The target is a DUF4166 domain-containing protein from Aliamphritea.

Target sequence: MNTDNSQPVFSHIFAEQWPQLPAVMHKHYLNRPYSNDHTRVTGTINVWCARPLKLIAGLLWRLKGIPPHSETHVPITVDFYSSAHNNHFRFERTFRFKNRPQYRFVSAMEPIKDNLMIERMSGHIGWLLRYSWENRKVKLKHHGYAVCLGKLRIPLPVTWLIGKGYAEEWALDENRFAMCMHISHPWWGKLYQYEGEFMISQLPDTAGIKGSVNL

Starting nanobody, numbered sequentially along the chain: QVQLVESGGGSVQPGGSLRLSCVVSGYTSSILAMGWFRQVPGKGLEWVSGILTSIGLTYYADSVKGRFTISQDNAKNTVYLQMNSLKPEDTAMYYCAANSIGSLASEDYDYWGKGTQVTVSS

Co-folded model of the target and the binder:
Amino acid sequence: MNTDNSQPVFSHIFAEQWPQLPAVMHKHYLNRPYSNDHTRVTGTINVWCARPLKLIAGLLWRLKGIPPHSETHVPITVDFYSSAHNNHFRFERTFRFKNRPQYRFVSAMEPIKDNLMIERMSGHIGWLLRYSWENRKVKLKHHGYAVCLGKLRIPLPVTWLIGKGYAEEWALDENRFAMCMHISHPWWGKLYQYEGEFMISQLPDTAGIKGSVNL
Amino acid sequence: QVQLVESGGGSVQPGGSLRLSCVVSGYTSSILAMGWFRQVPGKGLEWVSGILTSIGLTYYADSVKGRFTISQDNAKNTVYLQMNSLKPEDTAMYYCAANSIGSLASEDYDYWGKGTQVTVSS
């Protein structure tokens, strides 16, 4: 795996599509590998959780999983930290639910191959996803699940049980973007969804970042 | 209204250098990407270089990589193209272009300058 540490990790993920992204997406995905880069976005989302997930809400809450709670106009902060020691990212979502302590949902993201990433949440289960730029949207498409044991990534055929994740993001202006995310089950439909708008509130230092692209 | 004015063109011998300037006026805060294109008479536009002005990332066509350098001076609302080791095939009318989307895709440029001629001949 050959990486240029002076370039954003996502410039390799989007490859020849990278220069075609609008400005806010370049800012959103600016983190370099092997760095102390930190990107922050802030916004407001509507979160919705279906009844089957609510039935196991106590378990999800205790395992520090995705918050099994429905609420509108939830303030959210998302922090994307690079690591000085690898090309992985720490992804922290802070949900500020009304009349509850704030909830931090922490995951780690790492590139696998081409446009394939894995997002590992609490425990050892990772969501495999592919990034693409299609129809003026960044799309995050489900590519299965895996068990993460140290450096091992073992495919885990549980999509029929857990459901299929999807997300898309699109530009609103230079510093704001919208997104929606959902988890869909083959029998129950959507189990979980959040949607809302975000603003770039902090960017890493871009000194030394260079690229070469034929357009 | 956004206006782009190129300058710095001229005639040089092969191996010489020129520095093009593109001064942006009007609603300059709406400009999120800028680029340089060139055109030989009877041919289509060729993208040369581009810069994402809000974050400073720079990009180059393979034909000019290593020889040309794009840069910006935000205080002067100016983007430069430093052209070194010029070759006769670099002879063209050079255009500055800009857009408010922040994309370097050629179809996304909305504002164009009138161009400045660069001629490389012995």

All structures and binding effects here are computed rather than measured, and they may be mistaken.

Trial 1 introduces L32N in CDR1 and Y59H in CDR2, and computed binding goes down sharply. Binder L32 originally rests against target A23 and E174, while binder Y59 lies against target W18 and hydrogen-bonds to it. The variant cannot be placed reliably on the target. Both mutations reduce nonpolar surface, so either could be responsible. The starting design remains the current lead.

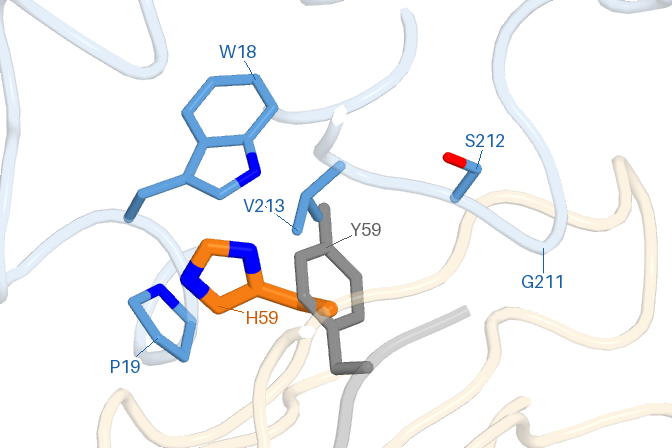
Y59H near target W18, G211 and V213, with the old side chain gray, the new one orange and target residues blue. The close-ups each come from a single predicted structure, whose polar contacts are dashed; some don't hold up in repeat predictions, and the text doesn't count them.

Trial 2 combines S54F, I55L and T58D in CDR2, a set predicted to be beneficial. Where serine only grazes the target, F54 lies against target A23, H26 and K27, whose hydrocarbon portions can accommodate an aromatic ring. Binder L55 keeps target L30 but gives up H26, K27 and a hydrogen bond to T206. The binder shifts, and the backbone hydrogen bond at position 58 moves from target G211 to S212. The new ring is a plausible source of the gain, though this trial does not isolate it. All three mutations enter the current lead.

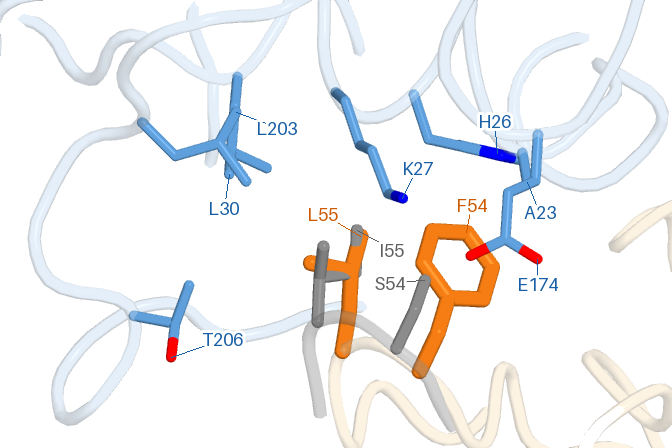
S54F and I55L beside target A23, H26, K27 and L30.

Trial 3 tests F54L alone, which is predicted to be strongly deleterious. No dependable binding arrangement emerges. Leucine is hydrophobic too, but it is smaller and branched, which suggests that target A23, H26 and K27 need the broad, flat face of the ring. F54 stays.

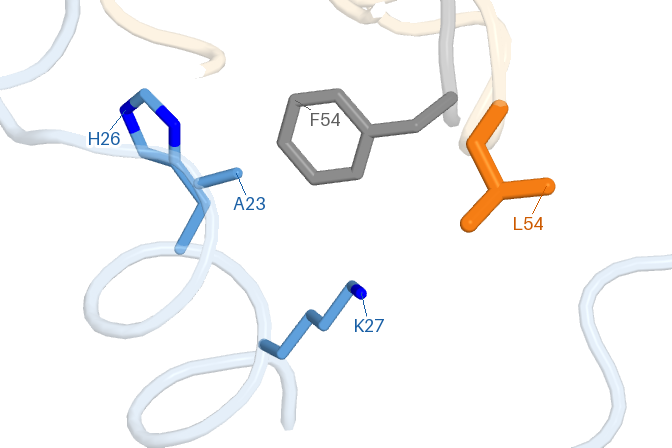
F54L with target A23, H26 and K27.

In trial 4, L52Y in CDR2 is paired with A105Y in CDR3, and computed binding falls steeply. In the current lead, binder L52 touches target H26 and binder A105 touches target Q20. Tyrosine might crowd either site, but the variant's placement is too uncertain to tell. Neither mutation is kept.

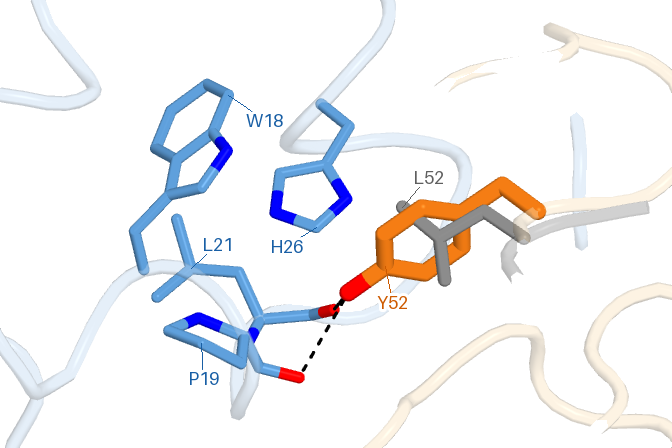
L52Y near target W18, P19, L21 and H26.

Trial 5 makes the single CDR3 mutation L104F, with a large predicted deleterious effect. Binder L104 sits against target P19, and their backbones share a hydrogen bond. With phenylalanine, the complex is no longer modelled convincingly. A rigid, bulkier ring may prevent the close approach that this bond requires, and leucine is retained.

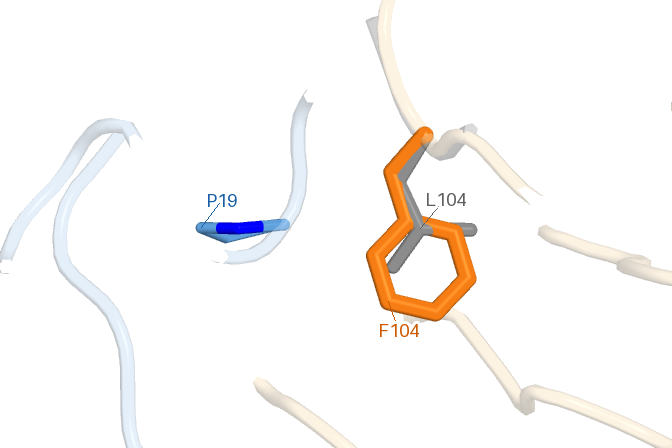
L104F next to target P19.

Trial 6 brings together F54W, D58Y and L104E. Computed binding drops markedly, and no reliable complex is obtained. Tryptophan enlarges the ring facing target A23, H26 and K27, tyrosine adds bulk near target S212, and glutamate puts a charge beside the nonpolar target P19. Their effects cannot be separated, and the current lead is unchanged.

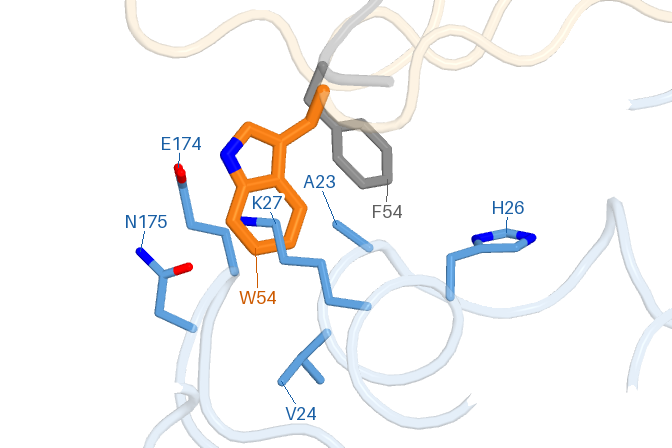
F54W laid onto the earlier design's pose, with target A23, H26, K27 and E174.

With L57F in CDR2, trial 7 sends computed binding up. Leucine already touches target I209, K210 and G211, and phenylalanine keeps these partners while reaching target L30 as well. Bridging the hydrophobic L30 and I209 appears to outweigh the loss of the backbone hydrogen bond between binder D58 and target S212. This variant becomes the current lead.

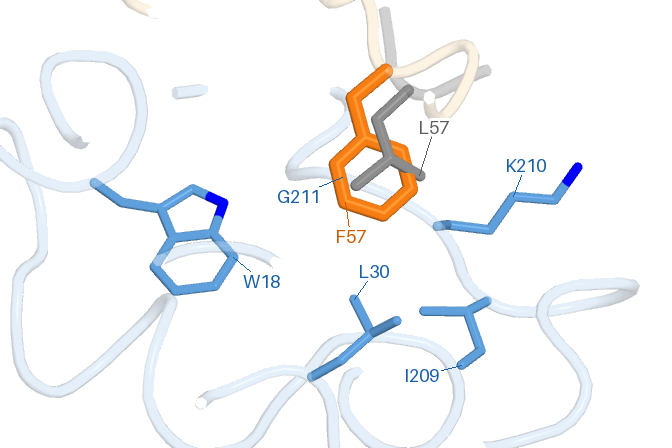
L57F among target L30, I209, K210 and G211.

Trial 8 changes CDR3 with I101Y and D108E, and the pair is predicted to be beneficial. Y101 preserves isoleucine's contact with target P22 and its backbone hydrogen bond to target A23, and it also extends to target R136. Aromatic rings often sit favorably against arginine. The longer E108 maintains the salt bridge to that same residue. Either mutation or both may help, and both are carried forward.

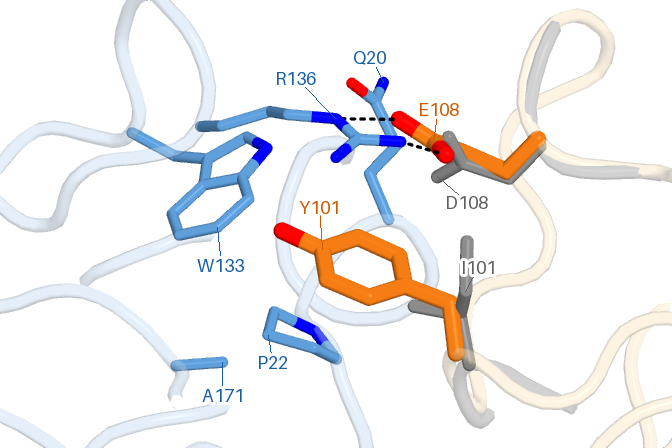
I101Y and D108E with target P22, W133 and R136.

Trial 9 adds a hydroxyl through F57Y, and computed binding goes down. Of the target residues that phenylalanine touches, tyrosine keeps I209 and loses L30, K210 and G211. The polar tip may fit poorly in this largely nonpolar site and displace the ring. The current lead keeps F57.

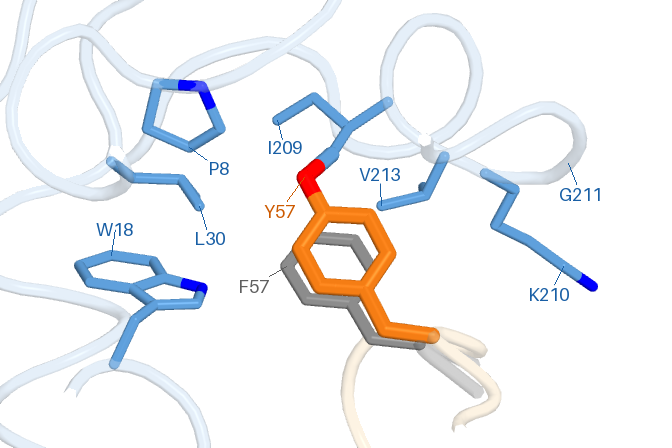
F57Y near target L30, I209, K210 and G211.

The mutations of trial 10, D58Q, S103W and L104W, are together predicted to be highly deleterious. Binder D58 is by now marginal to the interface, whereas binder S103 hydrogen-bonds to the backbone of target Q20, and binder L104 adjoins target P19. The variant has no trustworthy placement. Crowding by the tryptophans would agree with the result for L104F, but remains an inference. The set is dropped.

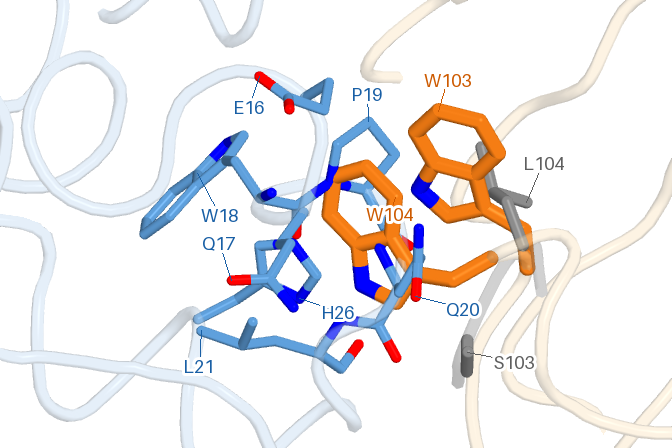
S103W and L104W laid onto the earlier design's pose, near target W18, P19 and Q20.

For trial 11, which combines L52M, F54I and L104P, computed binding goes far down. The mutations alter the side chain facing target H26, remove the ring at position 54, and place proline, which has no amide hydrogen, where the backbone pairs with target P19. With the bound geometry unresolved, no single cause can be assigned. None is adopted.

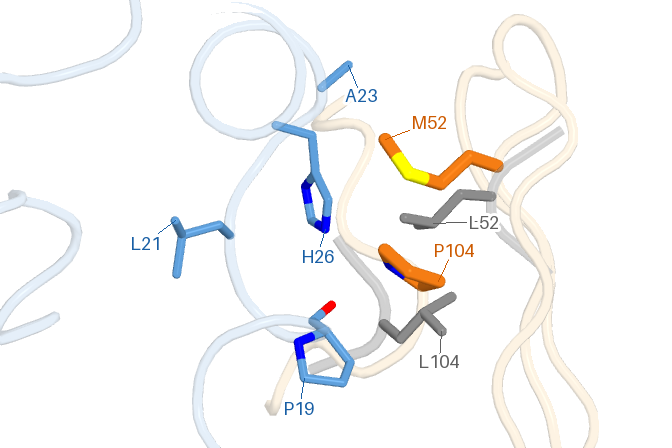
L52M and L104P with target P19, L21 and H26.

Trial 12 restores starting residues through F54S, F57L and Y101I, and the predicted effect is strongly deleterious. The binder shifts. S54 has no lasting partner, L57 touches only target I209, and I101 keeps target P22 and A23 but no longer reaches R136. These losses support the collective value of the aromatic side chains, which stay in the current lead.

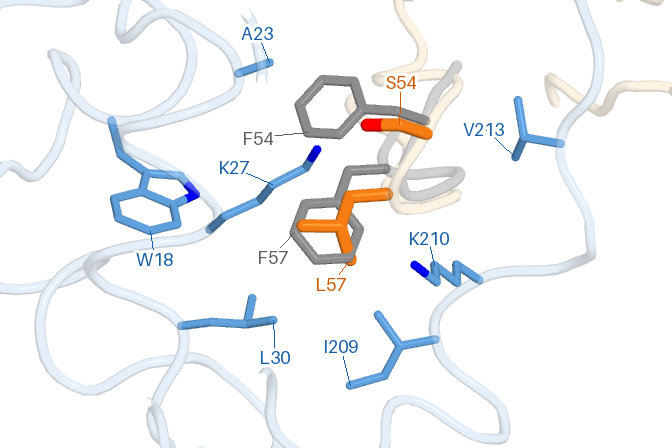
F54S and F57L near target A23, K27, L30 and I209.

In trial 13, F54M, G102R and S103M bring computed binding down substantially. Binder G102 lies close to target L21, P22, A23 and H26, where there may be little room for arginine. The methionines replace the ring at 54 and the hydroxyl at 103. Any of these could matter, since the modelling yields no credible complex, and all are discarded.

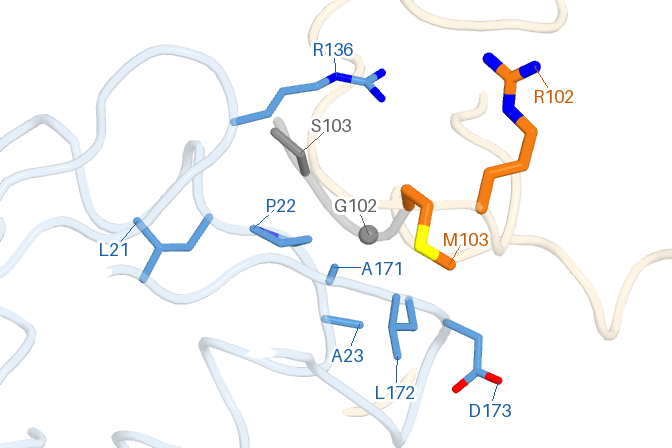
G102R and S103M laid onto the earlier design's pose, with target L21, P22, A23 and R136.

Trial 14 pairs D58T with S100R in CDR3 and is predicted to be neutral. Binder position 58 only brushes target S212 with either side chain, and position 100 makes no persistent contact before or after. Their peripheral location probably explains why changes of charge are tolerated. The current lead stands.

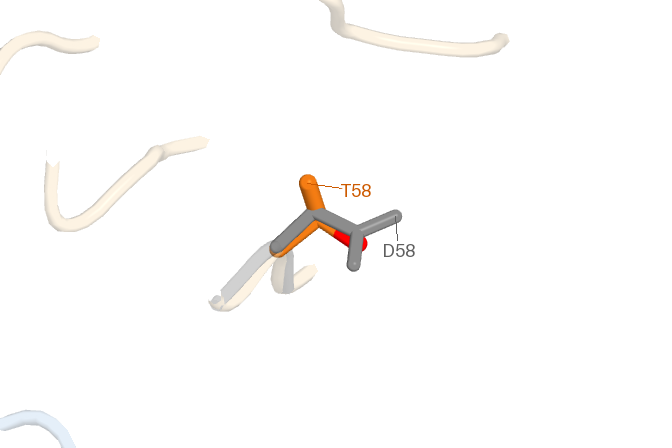
D58T, with no target residue close enough to be drawn.

Trial 15 applies S29D in CDR1 and Y101F, and computed binding decreases. Binder position 29 has no stable target contact in either form. F101 retains tyrosine's partners and even adds target W133, so the contacts do not explain the decline. The missing hydroxyl or the added charge could be involved, and neither mutation is kept.

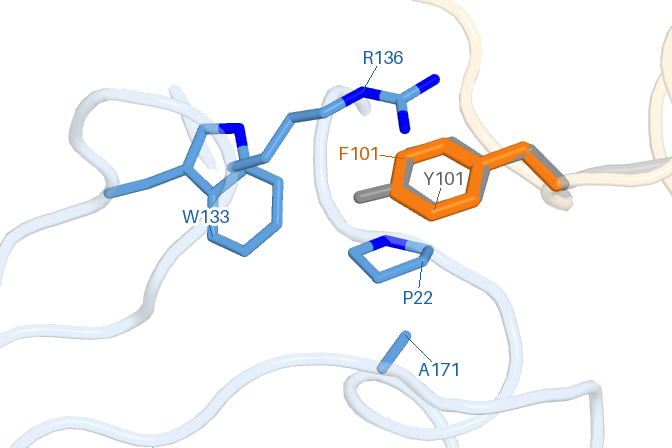
Y101F with target P22, W133, R136 and A171.

A105D, tested alone in trial 16, is predicted to be severely deleterious. Aspartate still touches target Q20, as alanine does, but the binder moves on the target. A larger, charged group that is costly to strip of water may be unsuited to this close contact. A105 is retained.

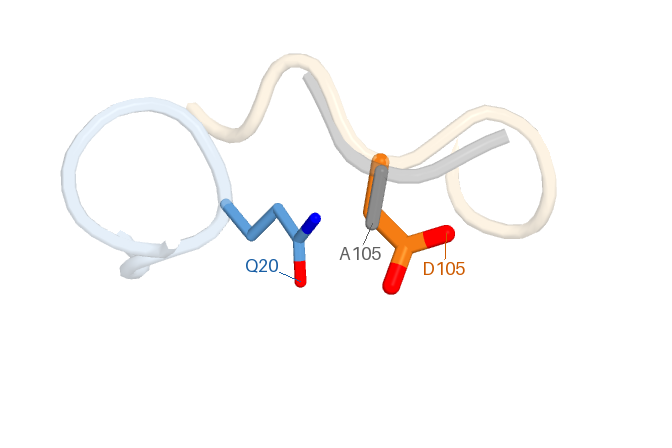
A105D beside target Q20.

Trial 17 makes the conservative mutation L52I, and computed binding goes down. Isoleucine still meets target H26, but binder F54 loses its own contact with that histidine. Branching nearer the backbone may disturb how these neighbors fit together, so L52 remains.

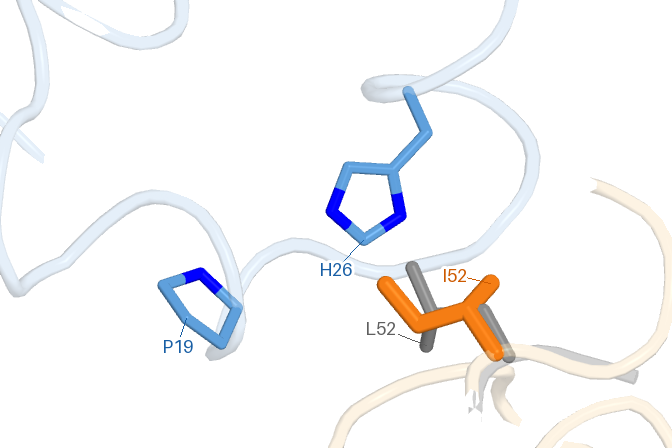
L52I near target P19 and H26.

The best design is the lead established in trial 8, carrying S54F, I55L, L57F, T58D, I101Y and D108E. Its computed binding is far above that of the starting nanobody, and its interface is modelled with confidence.

Final sequence: QVQLVESGGGSVQPGGSLRLSCVVSGYTSSILAMGWFRQVPGKGLEWVSGILTFLGFDYYADSVKGRFTISQDNAKNTVYLQMNSLKPEDTAMYYCAANSYGSLASEEYDYWGKGTQVTVSS

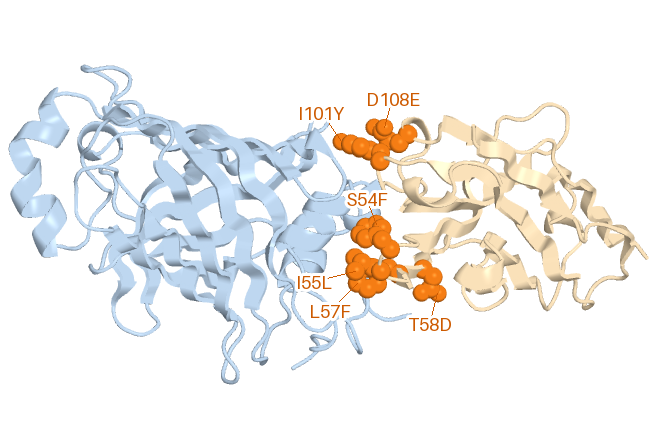
The final complex, with the target pale blue, the binder pale orange and side chains that differ from the start as orange spheres.

Against this target, the predictions favor aromatic rings of the appropriate size and polarity. In CDR2, these are F54 against target A23, H26 and K27, and F57 between target L30 and I209, supported by binder L52 at target H26. Binder Y59, at target W18, is also worth preserving, although it is never varied alone. In CDR3, the favored arrangement has Y101 against target P22 and R136, with an acidic residue at 108 forming a salt bridge to R136. The binder stretch from G102 to A105 runs close to target residues 19 to 23 and fares best with its original glycine, serine, leucine and alanine. Binder positions 58 and 100 appear more permissive. The predictions argue against leucine at 54, a hydroxyl on the ring at 57, isoleucine at 52, a ring at 104 and a negative charge at 105.